A tryptophan set in a β-strand, on a face it shares with several tyrosines, is the most distinctive residue of this site on the Gnk2-homologous domain of cysteine-rich repeat secretory protein 26 from Arabidopsis thaliana.

The target sequence is: YLNHQCNNTQGRYTHGSTFEKNLNQVLHNISNLDLRYGYAYVSNVVAYKVSKDPNIVFVLLQCRGDSFGSKCHSCLSTAVSGLRERCPGNRGATIWYDQCLLEISSVDS

The helical minibinder, 88 residues long, starts as: NAVAMLKNAISFLKQQIKLAKRMKKDTGEDAEEHWRHIKTFARFTIKQVRRLVKEVEETIEEDEDKEELKKLIKEIRKLIKKLKKIIQ

Here is the predicted structure of the unmutated complex.
């Protein structure tokens, strides 16, 4: 763990909400990528035209240049847990580990 | 498919640029430390996307999507320049 930032401008979500369900789905989808180049930007929707939906989730993952494959996946798992612990219920948050950066957002900005 | 991979890299670079711009303007708690981390990871992004471009270029002359790939690589290089300027 290096640091984190909770983004309060995007609002919050509650346990069991549609936003949380979508967040869990996107995080699951990222965990199934091969991450050959050590980065991913994934959403629960394919159409960018739905940017006003309050339950859309975007996730950005960047691993270190030497952290691909299992190291990247391991850091993702750690970062997901850390983000939930340090920014509980935030729709936007960023967390940094030595091996990766993870960001969640409700906007494609 | 190389077209899909380059389009994905463009989308990722655009998001990294937006994140870097936001963190550069941040004046909140730990803003200086957040900015250092953003710069470090932006440099990793540039390195990884350059690796992807190099791999695509190795077979581009034999690819049926050659002209589209050249266009996407040109956009990627433009976005890399923009990200590098932000994190200078």
């Amino acid at each position: 763990y290096l640091n984190h930032q909770c983004n309060n401008t995007q609002g919050r979500y509650t346990h069991g909400s549609t936003f949380e369900k979508n967040l869990n789905q996107v995080l699951h989808n990222i965990s199934n990528l091969d991450l050959r180049y050590g980065y991913a930007y994934v959403s629960n929707v394919v159409a960018y035209k739905v940017s006003k939906d309050p339950n859309i989730v975007f996730v950005l993952l960047q691993c270190r240049g030497d952290s691909f494959g299992s190291k990247c996946h391991s850091c993702l798992s750690t970062a997901v847990s850390g983000l939930r612990e340090r920014c509980p219920g935030n729709r936007g948050a960023t967390i940094w580990y030595d091996q990766c950066l993870l960001e969640i957002s409700s906007v494609d900005s | 498919n190389a077209v899909a991979m380059l389009k994905n890299a463009i989308s990722f670079l655009k998001q990294q640029i937006k994140l870097a711009k936001r963190m550069k303007k941040d004046t909140g708690e730990d803003a200086e430390e957040h900015w250092r981390h953003i710069k470090t990871f932006a440099r990793f992004t540039i390195k990884q996307v350059r690796r992807l471009v190099k791999e695509v270029e190795e077979t581009i002359e034999e690819d049926e999507d050659k002209e589209e790939l050249k266009k996407l690589i040109k956009e990627i290089r433009k976005l890399i320049k923009k990200l590098k300027k932000i994190i200078q």

Every structure and outcome here reflects a computed view of the interface, with nothing measured at the bench. Each candidate is built on the running best and compared with it, beginning with the starting design, which cannot be placed on the target with confidence.

The first candidate combines T to A at position 45 with E to D at position 55, and predicted binding is stronger. Both positions lie in helix 2. A45 only grazes target Q62, while D55 forms a salt bridge with target R36 and both hydrogen-bonds to and rests against Y37. Neither mutation can be credited alone, and both are carried forward.

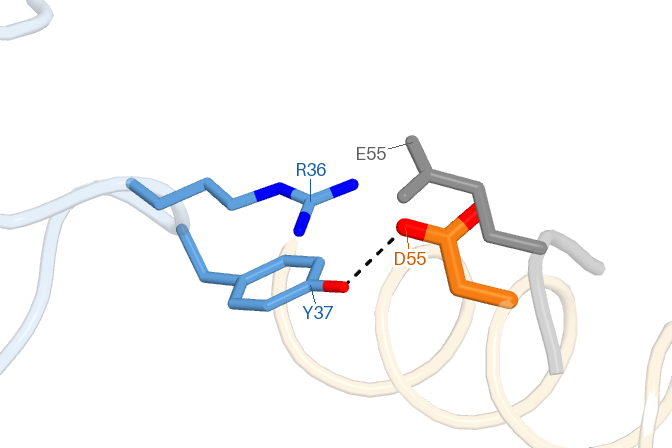
E to D at position 55 is shown with target R36 and Y37, with the old side chain gray, the new one orange and target residues blue. These views use one predicted model apiece and draw its polar contacts as dashes; only those that persist from model to model count as bonds in the text.

With K to E at position 47, the modelled interface improves greatly. Neither side chain at this helix 2 position keeps contact with the target, although binder F12 now reaches target Y41. The effect is presumably indirect, perhaps through the reversal of charge. E47 joins the running best.

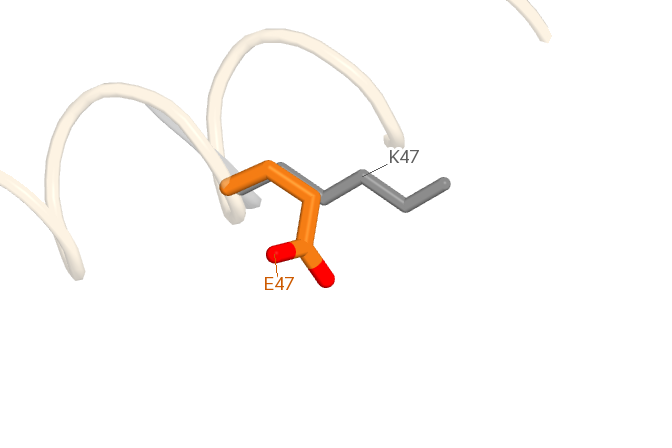
K to E at position 47 is shown with no target residue near enough to draw.

Mutating D to G at position 30 makes predicted binding much weaker. In the binder's loop, the aspartate hydrogen-bonds to target N3, whereas glycine has no lasting partner. Binder F12, L19 and D26 also lose their respective contacts with target Y41, E103 and Q5. Glycine may make the loop too flexible.

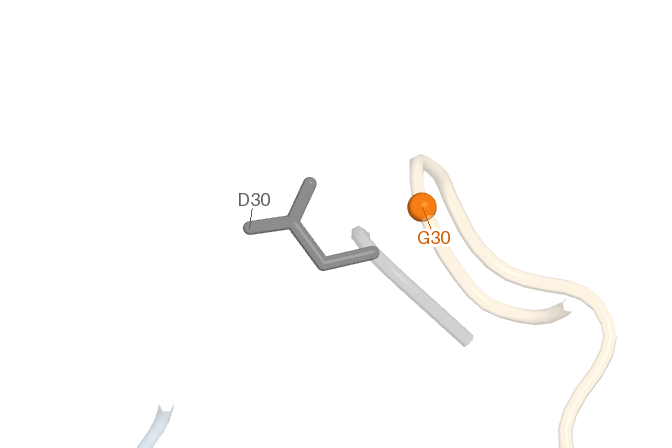
D to G at position 30 is shown with the old binder laid onto the new pose and no target residue in range.

A candidate with F to E at position 12 scores far below the running best. From helix 1, the phenylalanine lies against target Y39, Y41, L60 and Q62. Glutamate keeps Y39 and hydrogen-bonds to Q62 but gives up Y41 and L60. A carboxylate is probably a poor substitute for a ring on this largely aromatic and aliphatic patch.

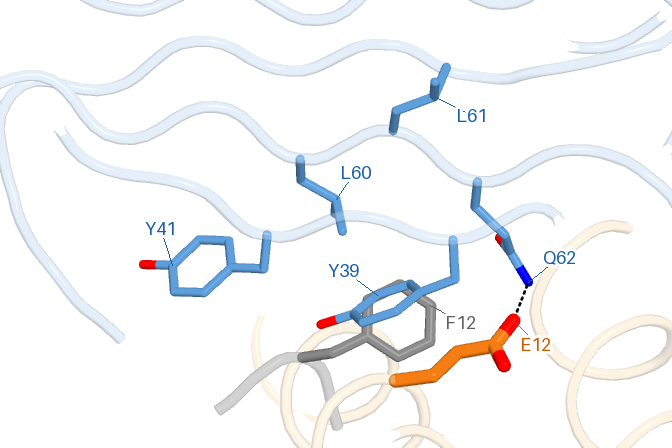
F to E at position 12 is shown with target Y39, Y41, L60 and Q62.

The modelled interaction gets weaker with Q to K at position 48. This helix 2 glutamine hydrogen-bonds to target Q62 and to the backbone of G38 and C63. Lysine still packs there, but its hydrogen bonds go to the backbone of C63 and R64. An amide both donates and accepts hydrogen bonds, whereas lysine only donates and brings a charge that may be unwelcome near target R64.

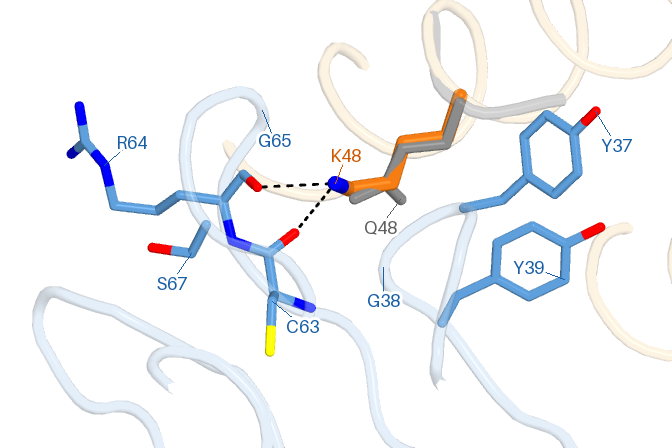
Q to K at position 48 is shown with target G38, Y39, C63 and R64.

Pairing K to T at position 14 with Q to I at position 48 leaves predicted binding about the same. In helix 1, threonine loses only the lysine's glancing contact with target S109. Isoleucine gives up the glutamine's hydrogen bonds and lies against target Y37, Y39 and G65. Nonpolar packing may compensate for those bonds, though the pairing obscures each mutation's effect. Neither is kept.

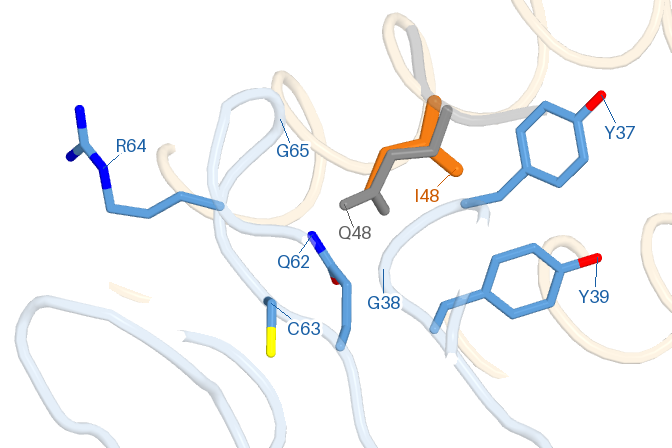
Q to I at position 48 is shown with target Y37, G38, Y39 and G65.

When F to Q at position 12 accompanies L to M at position 19, the modelled interface deteriorates sharply. Binder Q12 retains target Y39 and Q62 but not Y41 or L60, while M19, further along helix 1, adds target L101 to the existing E103 contact. Loss of the ring is the likelier cause, although this candidate cannot separate the two.

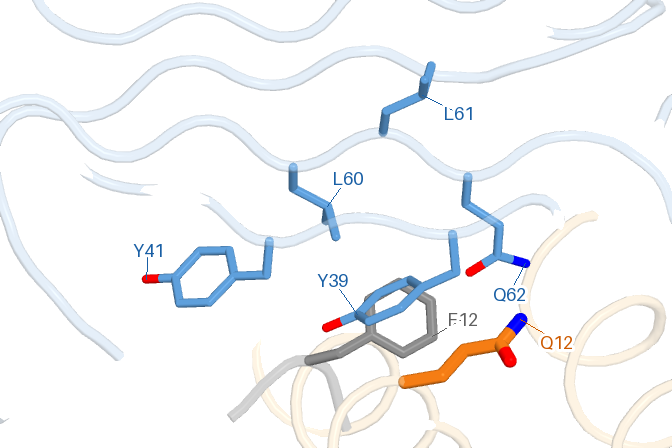
F to Q at position 12 is shown with target Y39, Y41, L60 and Q62.

Predicted binding is far weaker after A to N at position 45. The alanine sits just within reach of target Q62, and with asparagine the binder no longer has a reliable placement. The starting design, with threonine here, also lacks one, which suggests room for only a very small side chain.

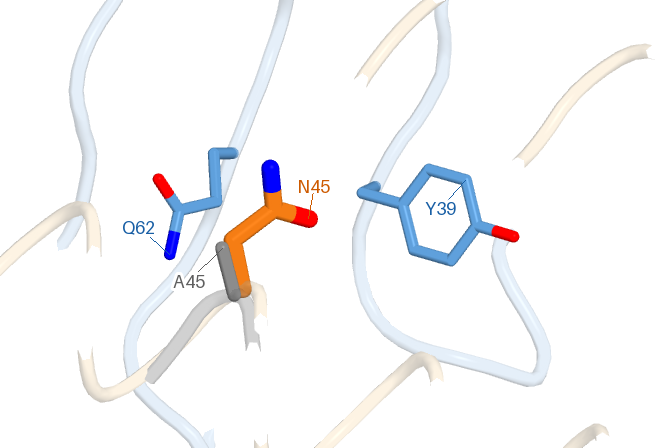
A to N at position 45 is shown near target Y39 and Q62, with the variant laid onto the earlier design's pose.

Changing I to M at position 38 gives a candidate roughly level with the running best. The helix 2 isoleucine rests on the target's tryptophan, W96, which methionine only brushes. Binder F41 gains contact with target R64 as binder M23 loses target Q5. These shifts may offset one another, and isoleucine stays.

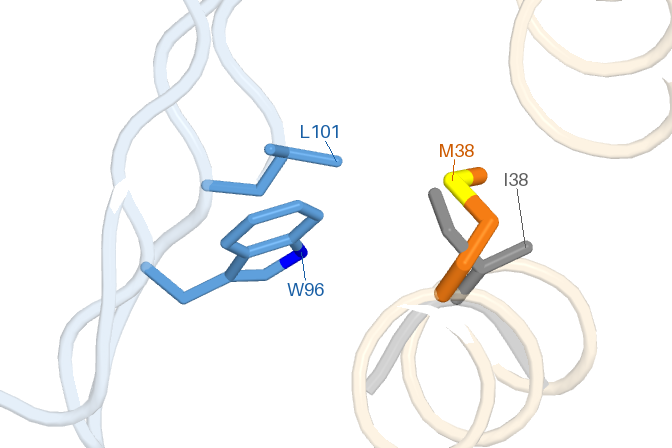
I to M at position 38 is shown with target W96 and L101.

Together, F to Q at position 12 and D to L at position 30 make the modelled interaction much weaker. Glutamine hydrogen-bonds to target Y39 and Q62 but again misses Y41 and L60, and leucine replaces the loop's hydrogen bond to target N3 with a marginal touch. Either loss could contribute.

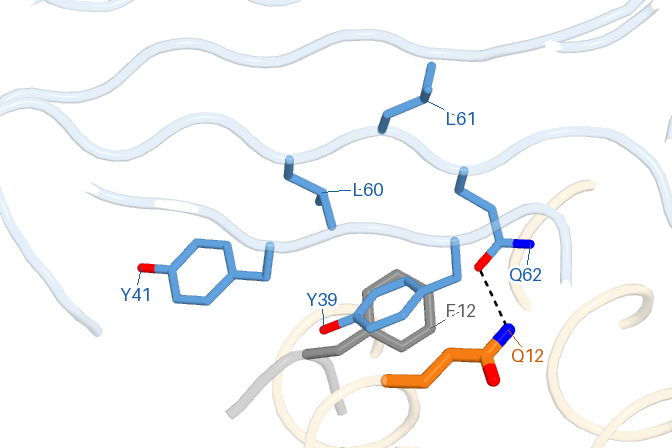
F to Q at position 12 is shown among target Y39, Y41, L60, L61 and Q62.

With D to H at position 30, predicted binding is essentially unchanged, and the aspartate is retained. Histidine loses target N3, and the same contacts disappear elsewhere as with glycine. Those losses therefore cannot explain glycine's large penalty, which more plausibly arises from the behaviour of the loop backbone.

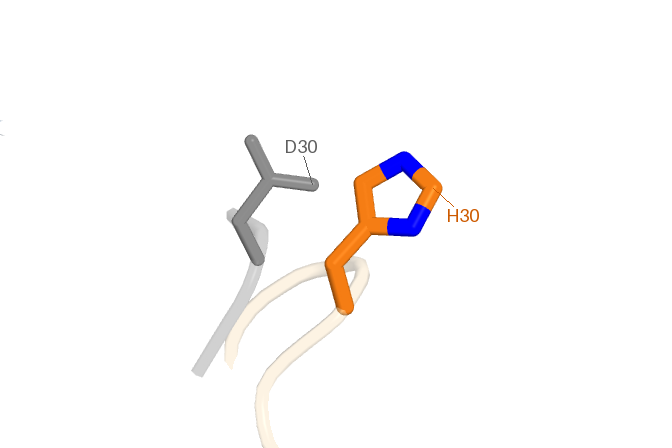
D to H at position 30 is shown with the old binder laid onto the new pose and no target residue close enough to draw.

On its own, F to Q at position 12 scores far below the running best. Glutamine touches target Y39 and hydrogen-bonds to Q62 and the L61 backbone, but Y41 and L60 lose the ring, and binder Q15, Q16 and F41 lose hydrogen bonds to the target. This mutation could thus account for both paired results that include it. New polar contacts apparently do not repay the lost aromatic packing.

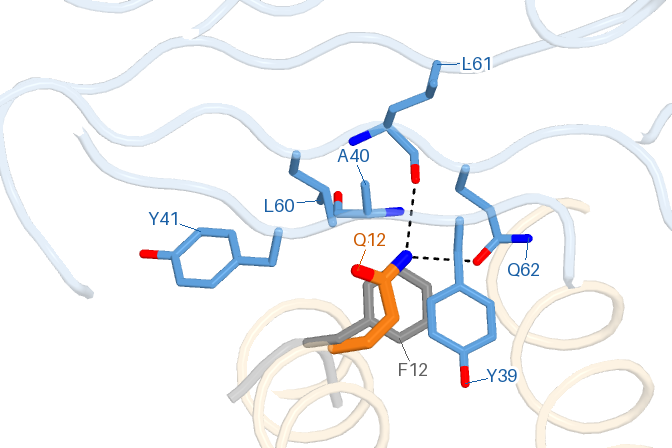
F to Q at position 12 is shown with target Y39, A40, Y41, L60, L61 and Q62.

The modelled interface deteriorates markedly with R to E at position 22. This helix 1 arginine hydrogen-bonds to target Q5 and forms a salt bridge with E103, and glutamate holds neither. Repulsion from E103 is a likely factor, and the binder's F12, Q15 and L19 also lose packing along the same helix.

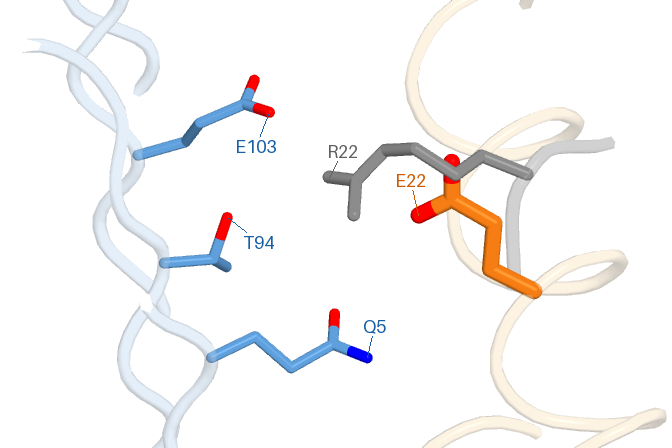
R to E at position 22 is shown with target Q5, T94 and E103.

After A to Y at position 9, predicted binding is much weaker. The helix 1 alanine lightly touches target Y39, while the tyrosine variant cannot be positioned with any certainty. As at position 45, a faint contact may mark a tight space that cannot take more bulk.

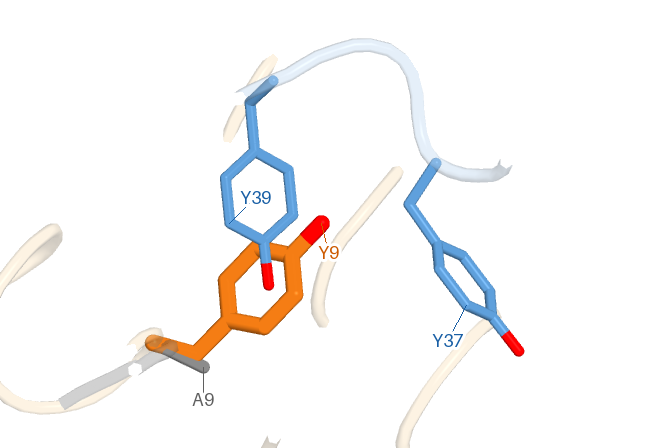
A to Y at position 9 is shown near target Y37 and Y39, with the variant laid onto the earlier design's pose.

Mutating L to V at position 52 weakens the modelled interaction greatly. Both residues meet target Y37 from helix 2, so the local contact explains little. Elsewhere, binder V49, F12 and R22 part from target Y39, Y41 and Q5, respectively. Valine, shorter and less suited to a helix, may alter how the binder sits.

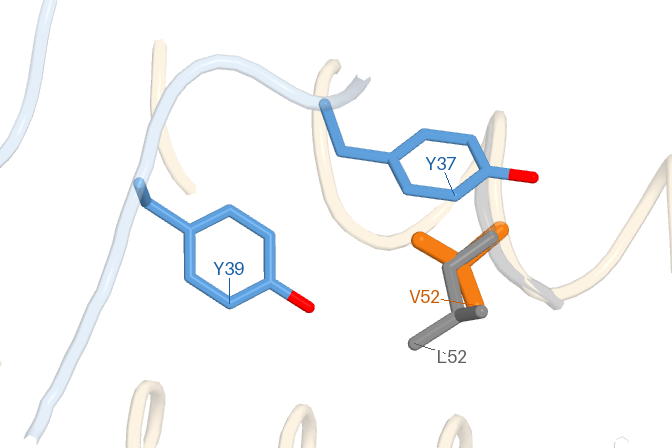
L to V at position 52 is shown with target Y37 and Y39.

The candidate carrying L to N at position 19 scores about even with the running best. Leucine's packing against target E103 becomes a hydrogen bond, while binder R22 loses its salt bridge to that residue. The exchange appears balanced, and leucine remains.

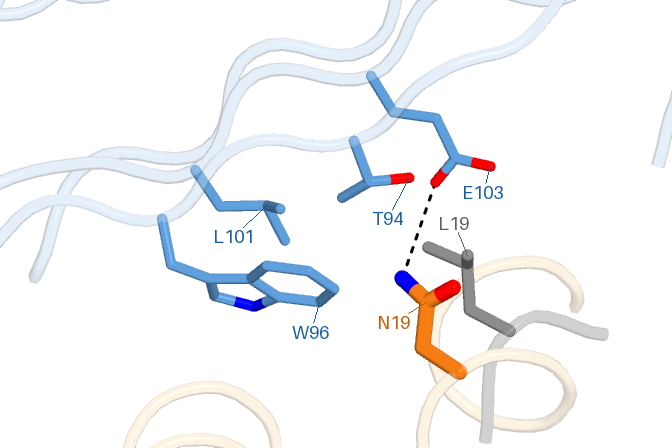
L to N at position 19 is shown with target T94, W96, L101 and E103.

With Q to F at position 16, the modelled interface improves. This helix 1 position trades a hydrogen bond to target Q62 for packing against L60 and Q62. Binder M23 gains target T94 and binder F41 gains target C63 and R64, though some other contacts lapse. A second ring one turn from F12 probably extends the nonpolar cover over target L60. The mutation is carried forward.

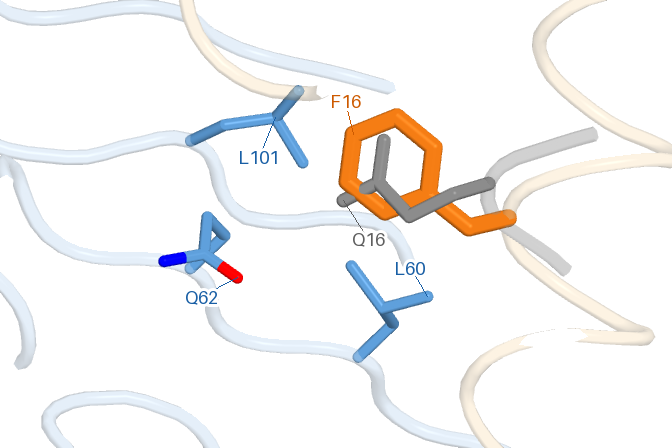
Q to F at position 16 is shown with target L60, Q62 and L101.

Repeated on this new running best, L to N at position 19 makes predicted binding far weaker. Leucine now contacts target L101 as well as E103, whereas asparagine offers only the hydrogen bond to E103. Binder F16 seems to have drawn its neighbour into a hydrophobic cluster, making a previously neutral mutation costly.

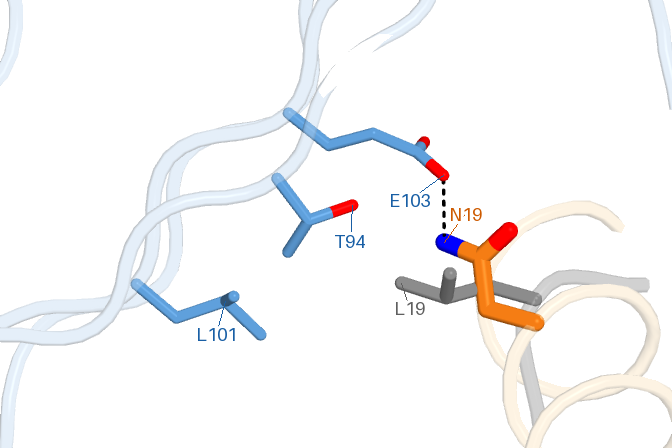
L to N at position 19 is shown with target T94, L101 and E103.

A candidate with H to W at position 34 scores far below the running best. From helix 2, histidine nestles against target N3, Q5 and W96 and hydrogen-bonds to N3 and the H4 backbone. Tryptophan keeps only the packing against N3, and binder M23 loses target Q5 and T94. The larger ring probably cannot fit this polar niche.

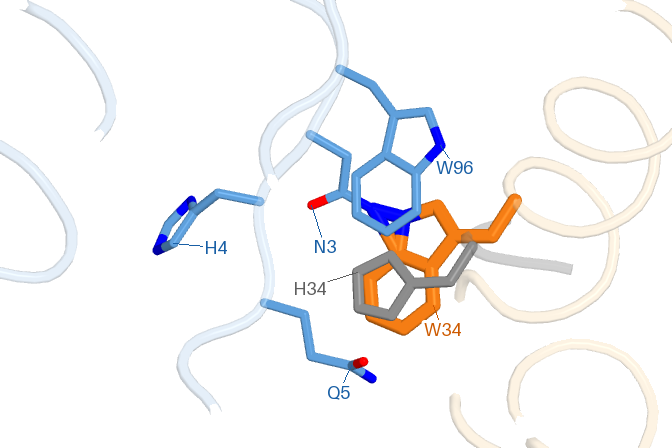
H to W at position 34 is shown with target N3, H4, Q5 and W96.

The best design overall carries F16, A45, E47 and D55. It scores far above the start, and its interface is predicted with confidence.

Its sequence is: NAVAMLKNAISFLKQFIKLAKRMKKDTGEDAEEHWRHIKTFARFAIEQVRRLVKDVEETIEEDEDKEELKKLIKEIRKLIKKLKKIIQ

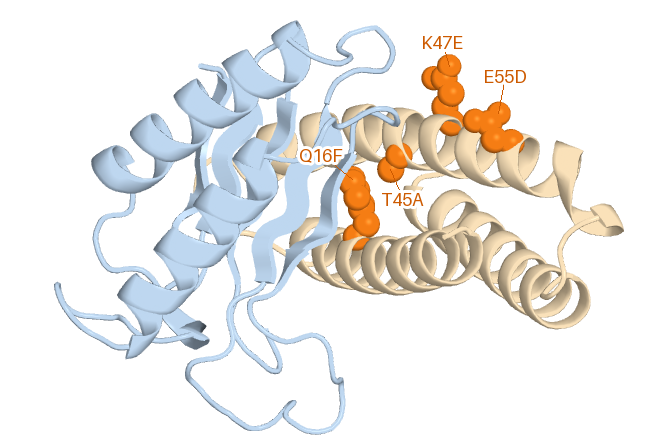
The whole final complex is shown with the target pale blue, the binder pale orange and the side chains that differ from the start as orange spheres.

The predictions favor a binder whose first helix lays F12, F16 and L19 across target Y39, Y41, L60 and L101, with R22 near target Q5 and E103. On the second helix, they favor the compact, hydrogen-bonding H34 beside target N3 and W96, an uncharged residue such as glutamine at 48, glutamate over lysine at 47, and leucine at 52 against target Y37, which binder D55 also meets. Binder F41 packs broadly around target Q62, W96 and L101, although no candidate tests it. Positions 9 and 45 are best kept as small as alanine. The predictions disfavor polar replacements for F12, asparagine at 19 once F16 is present, a negative charge at 22, glycine at 30, a larger ring at 34 and valine at 52.